Q: An arginine in a target loop draws contacts from both of the binder's first two helices. It belongs to KdsC, the 3-deoxy-D-manno-octulosonate 8-phosphate phosphatase from Sutterellaceae, and the binder is a 67-residue miniprotein.

Target: MSVEDKTKKIKLVVLDVDGVLTDGQIVTGSQGELCKHFDVKDGLGIKMLLAAGIDVVVITGRRSAIVGARLRELGVRDVFQGQSYKKGAFLDLIQARHLDASECACMGDDIPDLPVLQLVGLSCAPADAVDTVLKSVDFVSSRAGGRGAVREMAEKILMSQGVWDDLIDRFYFHPDAPRFR

Starting binder: MLYLFIKAMDYARERIDDEEYYELADELQDVRQEAREEGIYSEEEQKKYLEDNFGDNEVLQEFLDQL

The predicted pose of the binder on its target:
């Protein structure tokens, strides 16, 4: 089954944060986390997935108020922080939503993502993912984590489903289109 | 599989405001991980775990009453 054929089935996207939505740097001071850097193009990609009726889910092993704030700003309602067992969270989620794993995509960058990446119908990685992940995914983005990798995946899914042009028209050329950042 | 915790999130997010939802969702996820570590599995066990941990939460009691 081609990557294009797999993208047509996607109803839910699972994302890691560090190394996927960010470049993977952990910026800390003496009192804890200082900041994270997110890409605005990834943000619009996520908003377009949501507007298309595709669930966007973040599963991360870390806990960060900064991540929570960013995801709320984007309208992501499915946020699973502090998850020591990502596979379990994923399986609970798709059971609750009556989804098959073949209807899910995941972007991950490191070994803790492998148990989910191996289950989903479309496995993805940013260009700078670790070698073990790069060798095992269906689609490697030409963009690095936190620098448009999620945006490229979102575009590939939405284009293959035939909704990309309609979303652009609705968001930027329709009088009532919502504004996104 | 602890899917009732996810269904509880889905029920609440349609019925309470965003600030309350995100706070409740965080708590639900913490309790779900505790339940998994204790070996909770069946729907009946999940329902009891939710009742024990969220007994004072009005919207979650509505959800539980429908099970």
């Amino acid at each position: 089954m081609s990557v294009e054929d797999k993208t047509k089935k996607i109803k839910l996207v699972v994302l890691d944060v560090d190394g996927v939505l960010t470049d993977g740097q952990i910026v800390t001071g003496s009192q804890g986390e200082l900041c994270k850097h997110f890409d605005v193009k990834d943000g619009l990609g996520i908003k377009m997935l949501l507007a298309a009726g595709i669930d966007v889910v973040v599963i991360t092993g870390r806990r960060s108020a900064i991540v929570g704030a960013r995801l709320r700003e984007l309208g992501v309602r499915d946020v699973f922080q502090g998850q020591s067992y990502k596979k379990g969270a994923f399986l609970d989620l798709i059971q609750a939503r009556h989804l098959d794993a073949s209807e899910c995509a995941c972007m991950g960058d490191d070994i803790p993502d492998l148990p989910v990446l191996q289950l989903v119908g479309l496995s993805c990685a940013p260009a700078d993912a670790v070698d073990t992940v790069l060798k095992s995914v269906d689609f490697v983005s030409s963009r690095a984590g936190g620098r448009g990798a999620v945006r490229e995946m979102a575009e590939k899914i939405l284009m293959s489903q035939g909704v990309w042009d309609d979303l652009i028209d609705r968001f930027y050329f329709h009088p009532d289109a919502p504004r996104f950042r | 599989m602890l899917y009732l915790f996810i269904k509880a999130m889905d029920y609440a997010r349609e019925r309470i405001d965003d600030e309350e939802y995100y706070e409740l969702a965080d708590e639900l996820q913490d309790v779900r991980q505790e339940a998994r570590e204790e070996g909770i599995y069946s729907e009946e066990e999940q329902k009891k775990y939710l009742e024990d941990n969220f007994g004072d939460n009005e919207v979650l009691q509505e959800f539980l009453d429908q099970l």

How does the binder sit?

A: Its first helix lies against target F80, L93 and A96, while its second runs from that arginine, R77, toward target Y85. All structures and effects on binding here are a model's estimates, with nothing measured. Each trial mutates the best binder so far, called the parent sequence.

Q: The first trial combines Y3K, Q33N and R36K. Y3 rests on target Q95 and A96, Q33 hydrogen-bonds to the G82 and S84 backbone, and R36 lies against Y85. What happens?

A: Predicted binding is much weaker, so the parent sequence stays. K3 loses A96, N33 bonds to Q81 and Q83 instead, and K36 leaves Y85 for Q83. The lost packing may matter, but the three effects cannot be separated.

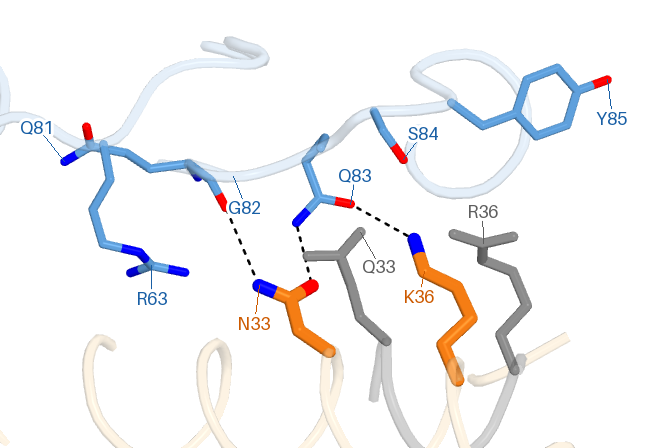
Q33N and R36K near target Q81, G82, Q83, S84 and Y85, with old side chains gray, new ones orange and target residues blue. Throughout, dashed lines are the polar contacts of just the one model drawn; some don't hold up in repeat predictions, and the text doesn't count them.

Q: Next come M1P, K7S and E19D. M1 touches target L91 and Q95, K7 touches A96, and E19 has no steady partner.

A: Predicted affinity increases, and this becomes the parent sequence. P1 sits against D92 and Q95, S7 only grazes A96, and D19 remains free. Binder R36 gains a hydrogen bond to the target's G88 backbone, which may help, though no single mutation can take credit.

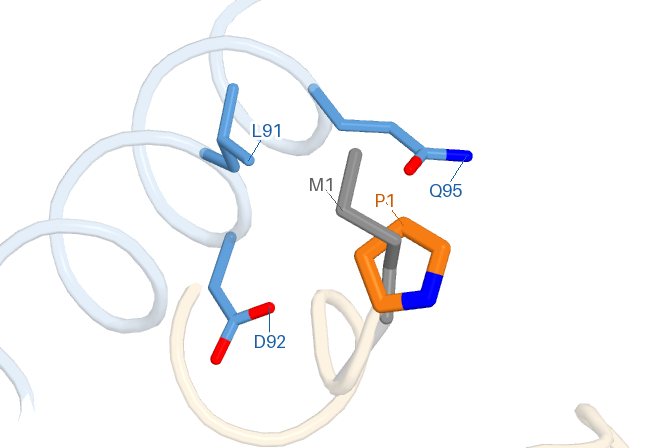
M1P beside target L91, D92 and Q95.

Q: What about I6M, M9Y and Y21R? I6 nestles among target F80, D92, L93 and A96, M9 touches F80, and Y21 lies on R77 and bonds to its backbone.

A: The variant is predicted to bind far more weakly. M6 trades A96 for A89, Y9 adds hydrogen bonds to R77 and D78, and R21 loses the backbone bond while bringing positive charge beside R77. Repulsion plausibly contributes, and binder Q33 and R36 also lose contacts.

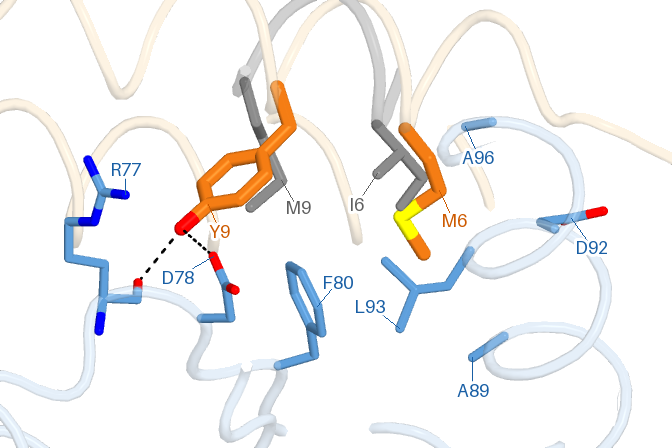
I6M and M9Y among target R77, D78, F80, A89, D92, L93 and A96.

Q: D10 forms a salt bridge with target R97 but sits near the acidic D78. How does D10S fare?

A: Predicted binding is reduced. Serine still hydrogen-bonds to R97, but the charge pair is apparently worth more than any relief from D78.

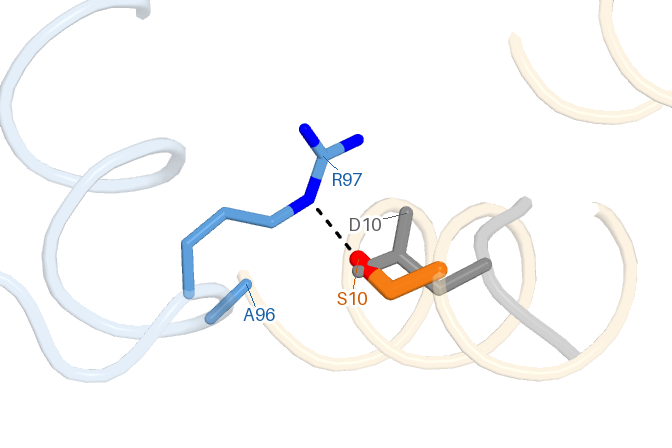
D10S next to target A96 and R97.

Q: R36 now lies against target Y85 and G88, bonds to the G88 backbone and pairs with D92. What does R36T do?

A: Predicted affinity decreases sharply. Threonine makes no lasting contact, probably because it is too short and has no charge to offer D92.

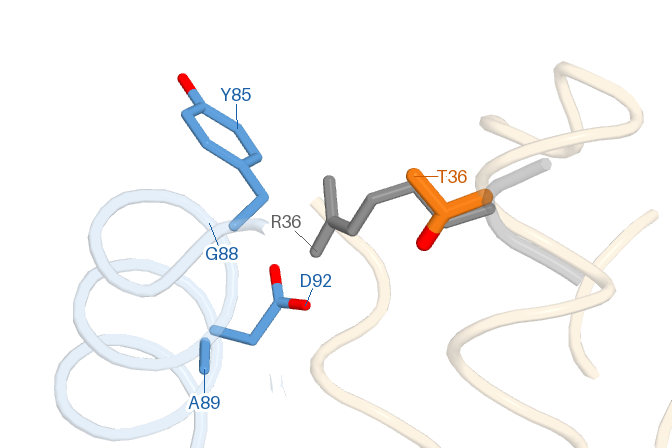
R36T with target Y85, G88, A89 and D92.

Q: Take R13H, Q29E and D30E together. R13 touches target R77 and pairs with D78, Q29 rests on F80, and D30 pairs with R63.

A: Predicted binding is far weaker. The model cannot place this binder with confidence, so there are no reliable new contacts to explain the drop.

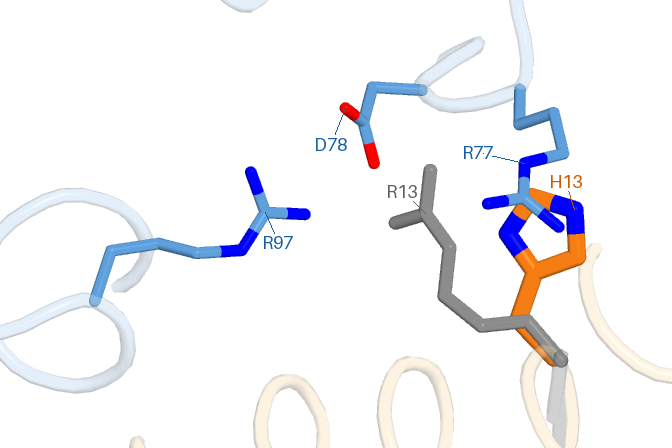
R13H laid onto the earlier design's pose, near target R77, D78 and R97.

Q: Q33 touches target Q83 and bonds to the G82 and S84 backbone. And with Q33E?

A: Predicted binding is essentially unchanged, and the parent sequence stays. E33 keeps the Q83 contact without those hydrogen bonds, suggesting that they contribute little.

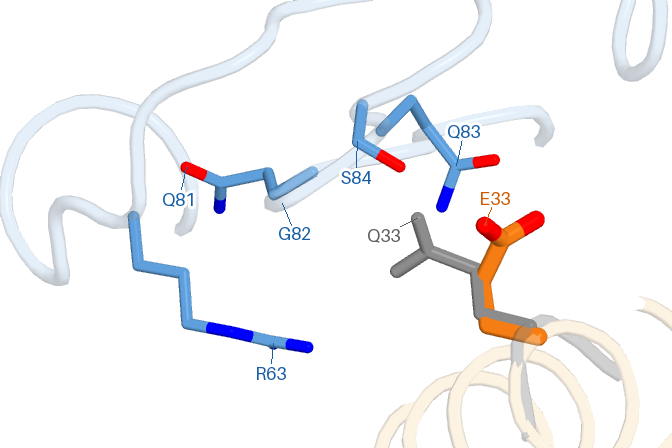
Q33E near target R63, G82, Q83 and S84.

Q: L2 hydrogen-bonds to target D92 through its own backbone. What follows from L2K?

A: The binder is predicted to bind much more weakly. K2 has no steady contact, and binder P1, Y3 and D10 each lose some packing. The leucine may help position the start of the chain, although its side chain has no evident target partner.

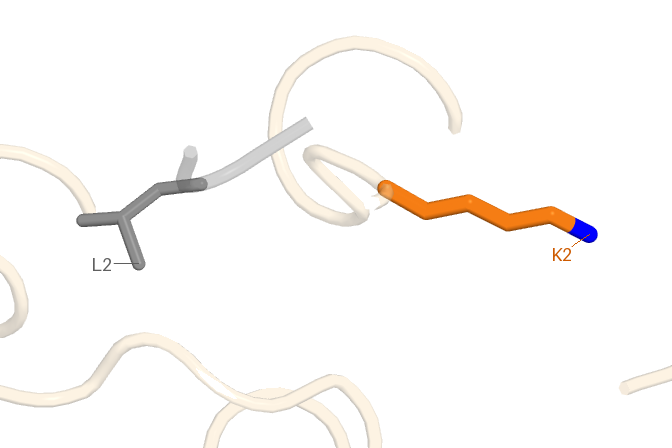
L2K, with the old binder laid onto the new pose and no target residue close enough to draw.

Q: R32 bonds to target Q83, touches A89 and forms a salt bridge with D92. What about R32N?

A: Predicted affinity decreases. Asparagine keeps only a hydrogen bond to D92, presumably lacking the reach and charge to engage all three.

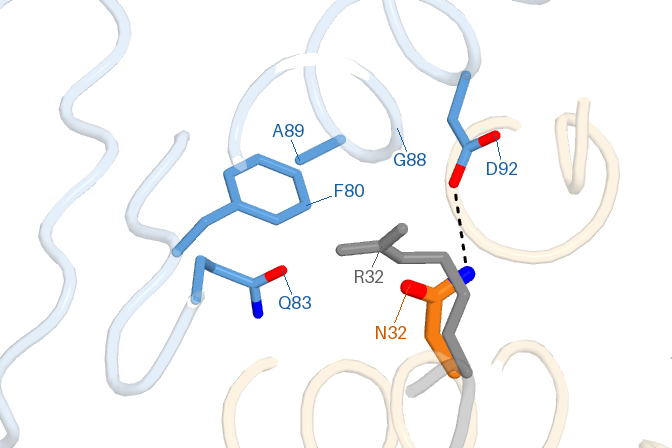
R32N among target F80, Q83, A89 and D92.

Q: R13 pairs with target D78, close to the positive R77 and R97. How does R13K compare?

A: Predicted binding is improved, and K13 enters the parent sequence. It keeps the D78 salt bridge and makes a backbone hydrogen bond with R77. Lysine's smaller charged tip may fit more comfortably between the target's arginines.

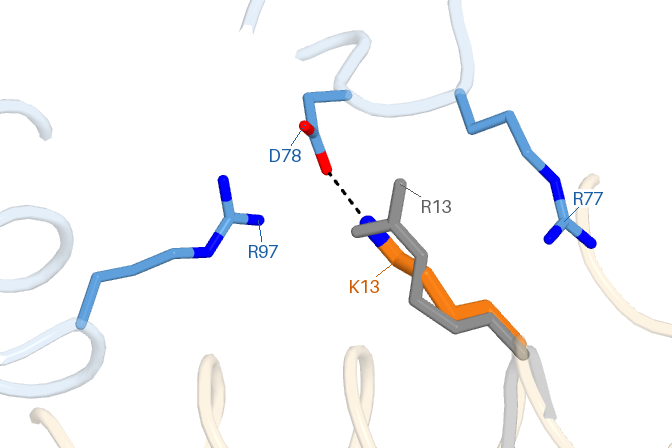
R13K with target R77, D78 and R97.

Q: The next trial combines L2N, K13W and R36H. L2 bonds to target D92, K13 engages R77 and D78, and R36 spans Y85, G88 and D92.

A: There is a large fall in predicted affinity. N2 keeps the backbone bond, W13 contacts target R77 and R181, and H36 retains only Y85. The salt bridges from positions 13 and 36 vanish, a likely cost that cannot be divided among the mutations.

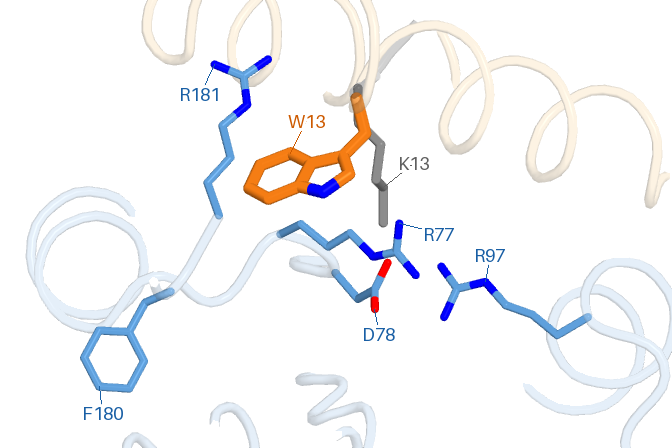
K13W near target R77, D78, R97, F180 and R181.

Q: Y3 lies on target Q95 and A96. What does Y3G do?

A: Predicted binding stays about the same, and the parent sequence keeps Y3. Glycine merely brushes D92, Q95 and A96, so the ring's packing seems dispensable.

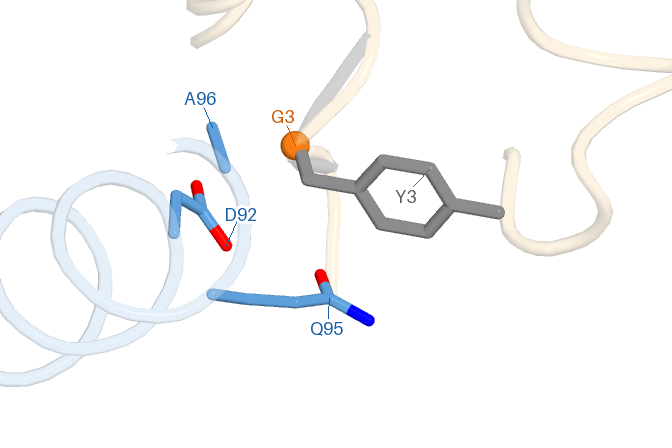
Y3G beside target D92, Q95 and A96.

Q: Now R36K alone, replacing the arginine that contacts target Y85, G88 and D92?

A: Predicted binding is much weaker. Despite its charge, lysine finds no steady partner, and binder M9 and Q33 lose contacts too. Arginine's broad, flat guanidinium group, with several hydrogen-bond donors, probably does what neither lysine nor threonine can.

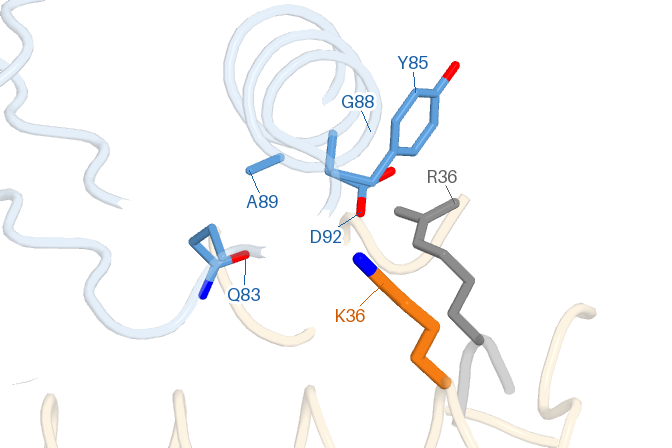
R36K with target Q83, Y85, G88, A89 and D92.

Q: And M9Y alone, where methionine touches target F80?

A: Predicted affinity decreases greatly. Tyrosine keeps F80, adds D78 and hydrogen-bonds to the R77 and V79 backbone, so its contacts do not explain the result. This mutation could account for much of the loss in the earlier trial that included it.

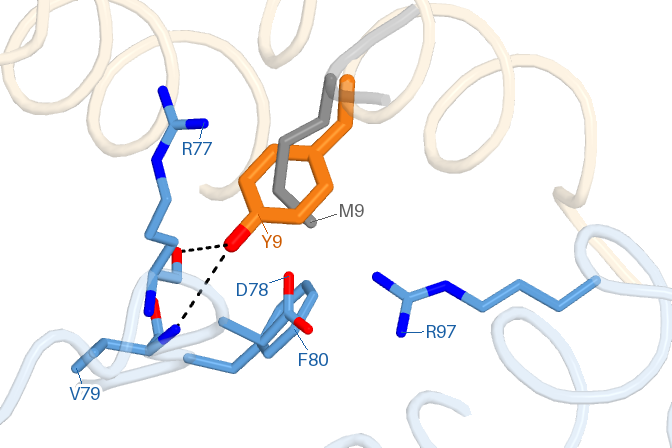
M9Y among target R77, D78, V79 and F80.

Q: K13 bonds to target R77 and pairs with D78. What happens with K13Y?

A: The variant is predicted to bind more weakly. Y13 rests on R77 without the salt bridge, while binder D18 and Y21 lose their hold on R77 and D10 picks it up. Position 13 appears to need a positive charge for D78.

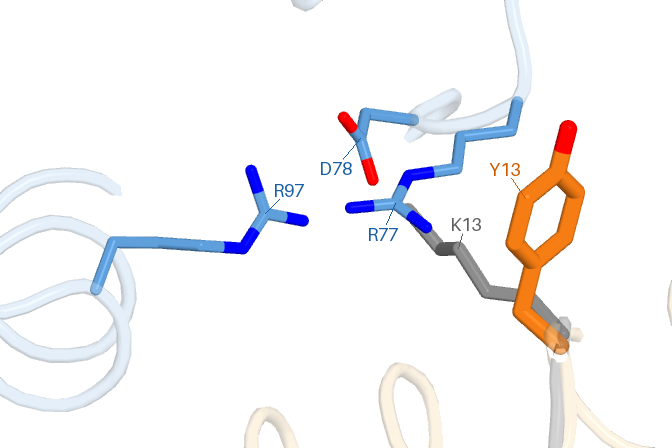
K13Y near target R77, D78 and R97.

Q: Consider P1S with Q29D. P1 sits against target D92 and Q95, and Q29 against F80.

A: Predicted binding is stronger, and both join the parent sequence. S1 hydrogen-bonds to D92 and Q95, and D29 to Q83, while binder Q33 loses its bonds to G82 and S84. Short polar side chains may suit these polar partners, but either mutation could be responsible.

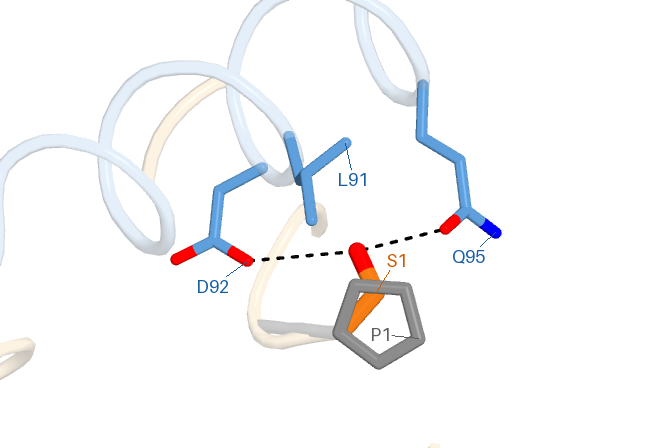
P1S beside target L91, D92 and Q95.

Q: Y3 still rests on target Q95 and A96. How about Y3I?

A: Predicted binding is reduced. Isoleucine touches the same residues, so the contacts give no explanation. Since glycine is tolerated in an earlier parent sequence, lost ring packing is an unlikely cause.

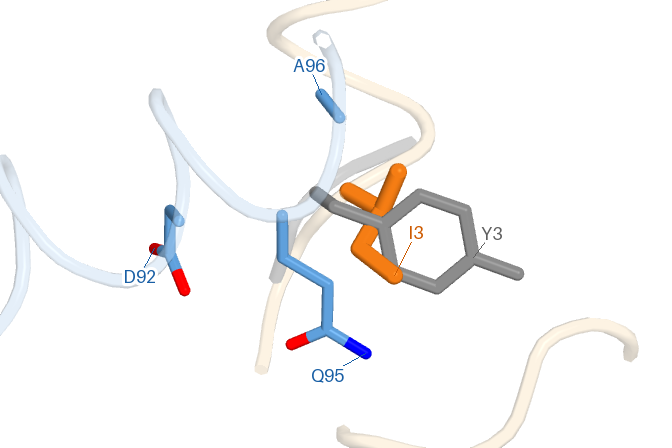
Y3I with target D92, Q95 and A96.

Q: Which design is best overall?

A: The one carrying M1S, K7S, R13K, E19D and Q29D relative to the start. It is predicted to bind far more tightly, with a confidently modelled interface in which binder D19 now pairs with target R72.

Final binder: SLYLFISAMDYAKERIDDDEYYELADELDDVRQEAREEGIYSEEEQKKYLEDNFGDNEVLQEFLDQL

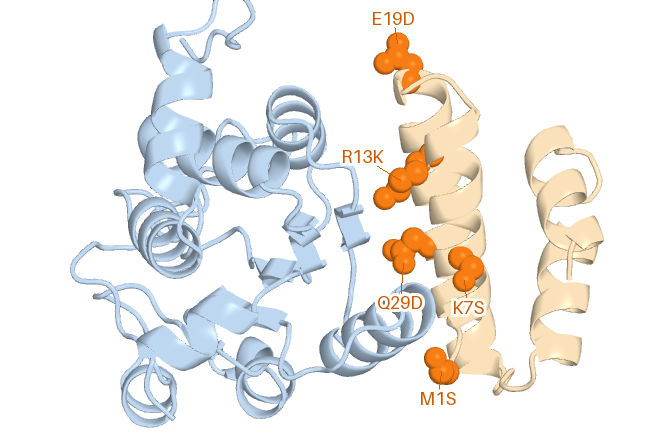
The whole final complex, with the target pale blue, the binder pale orange and side chains that differ from the start as orange spheres.

Q: What does this target want from a binder?

A: The predictions favor specific charged side chains: arginine at 36 for target Y85, G88 and D92, arginine at 32 for Q83 and D92, lysine at 13 for D78, and aspartate at 10 for R97. They also favor keeping L2, and M9 against target F80. Serine at 1 and aspartate at 29 are favored as a pair.

Binder I6 fills the hydrophobic patch around target F80 and L93, D18, Y21 and Y22 surround target R77, and D30 pairs with target R63, though no trial isolates these positions. Position 33 tolerates glutamate, and position 3 tolerates glycine but fares worse with isoleucine. The predictions argue against replacing either arginine, even with lysine at 36, and against lysine at 2 or tyrosine at 9 or 13.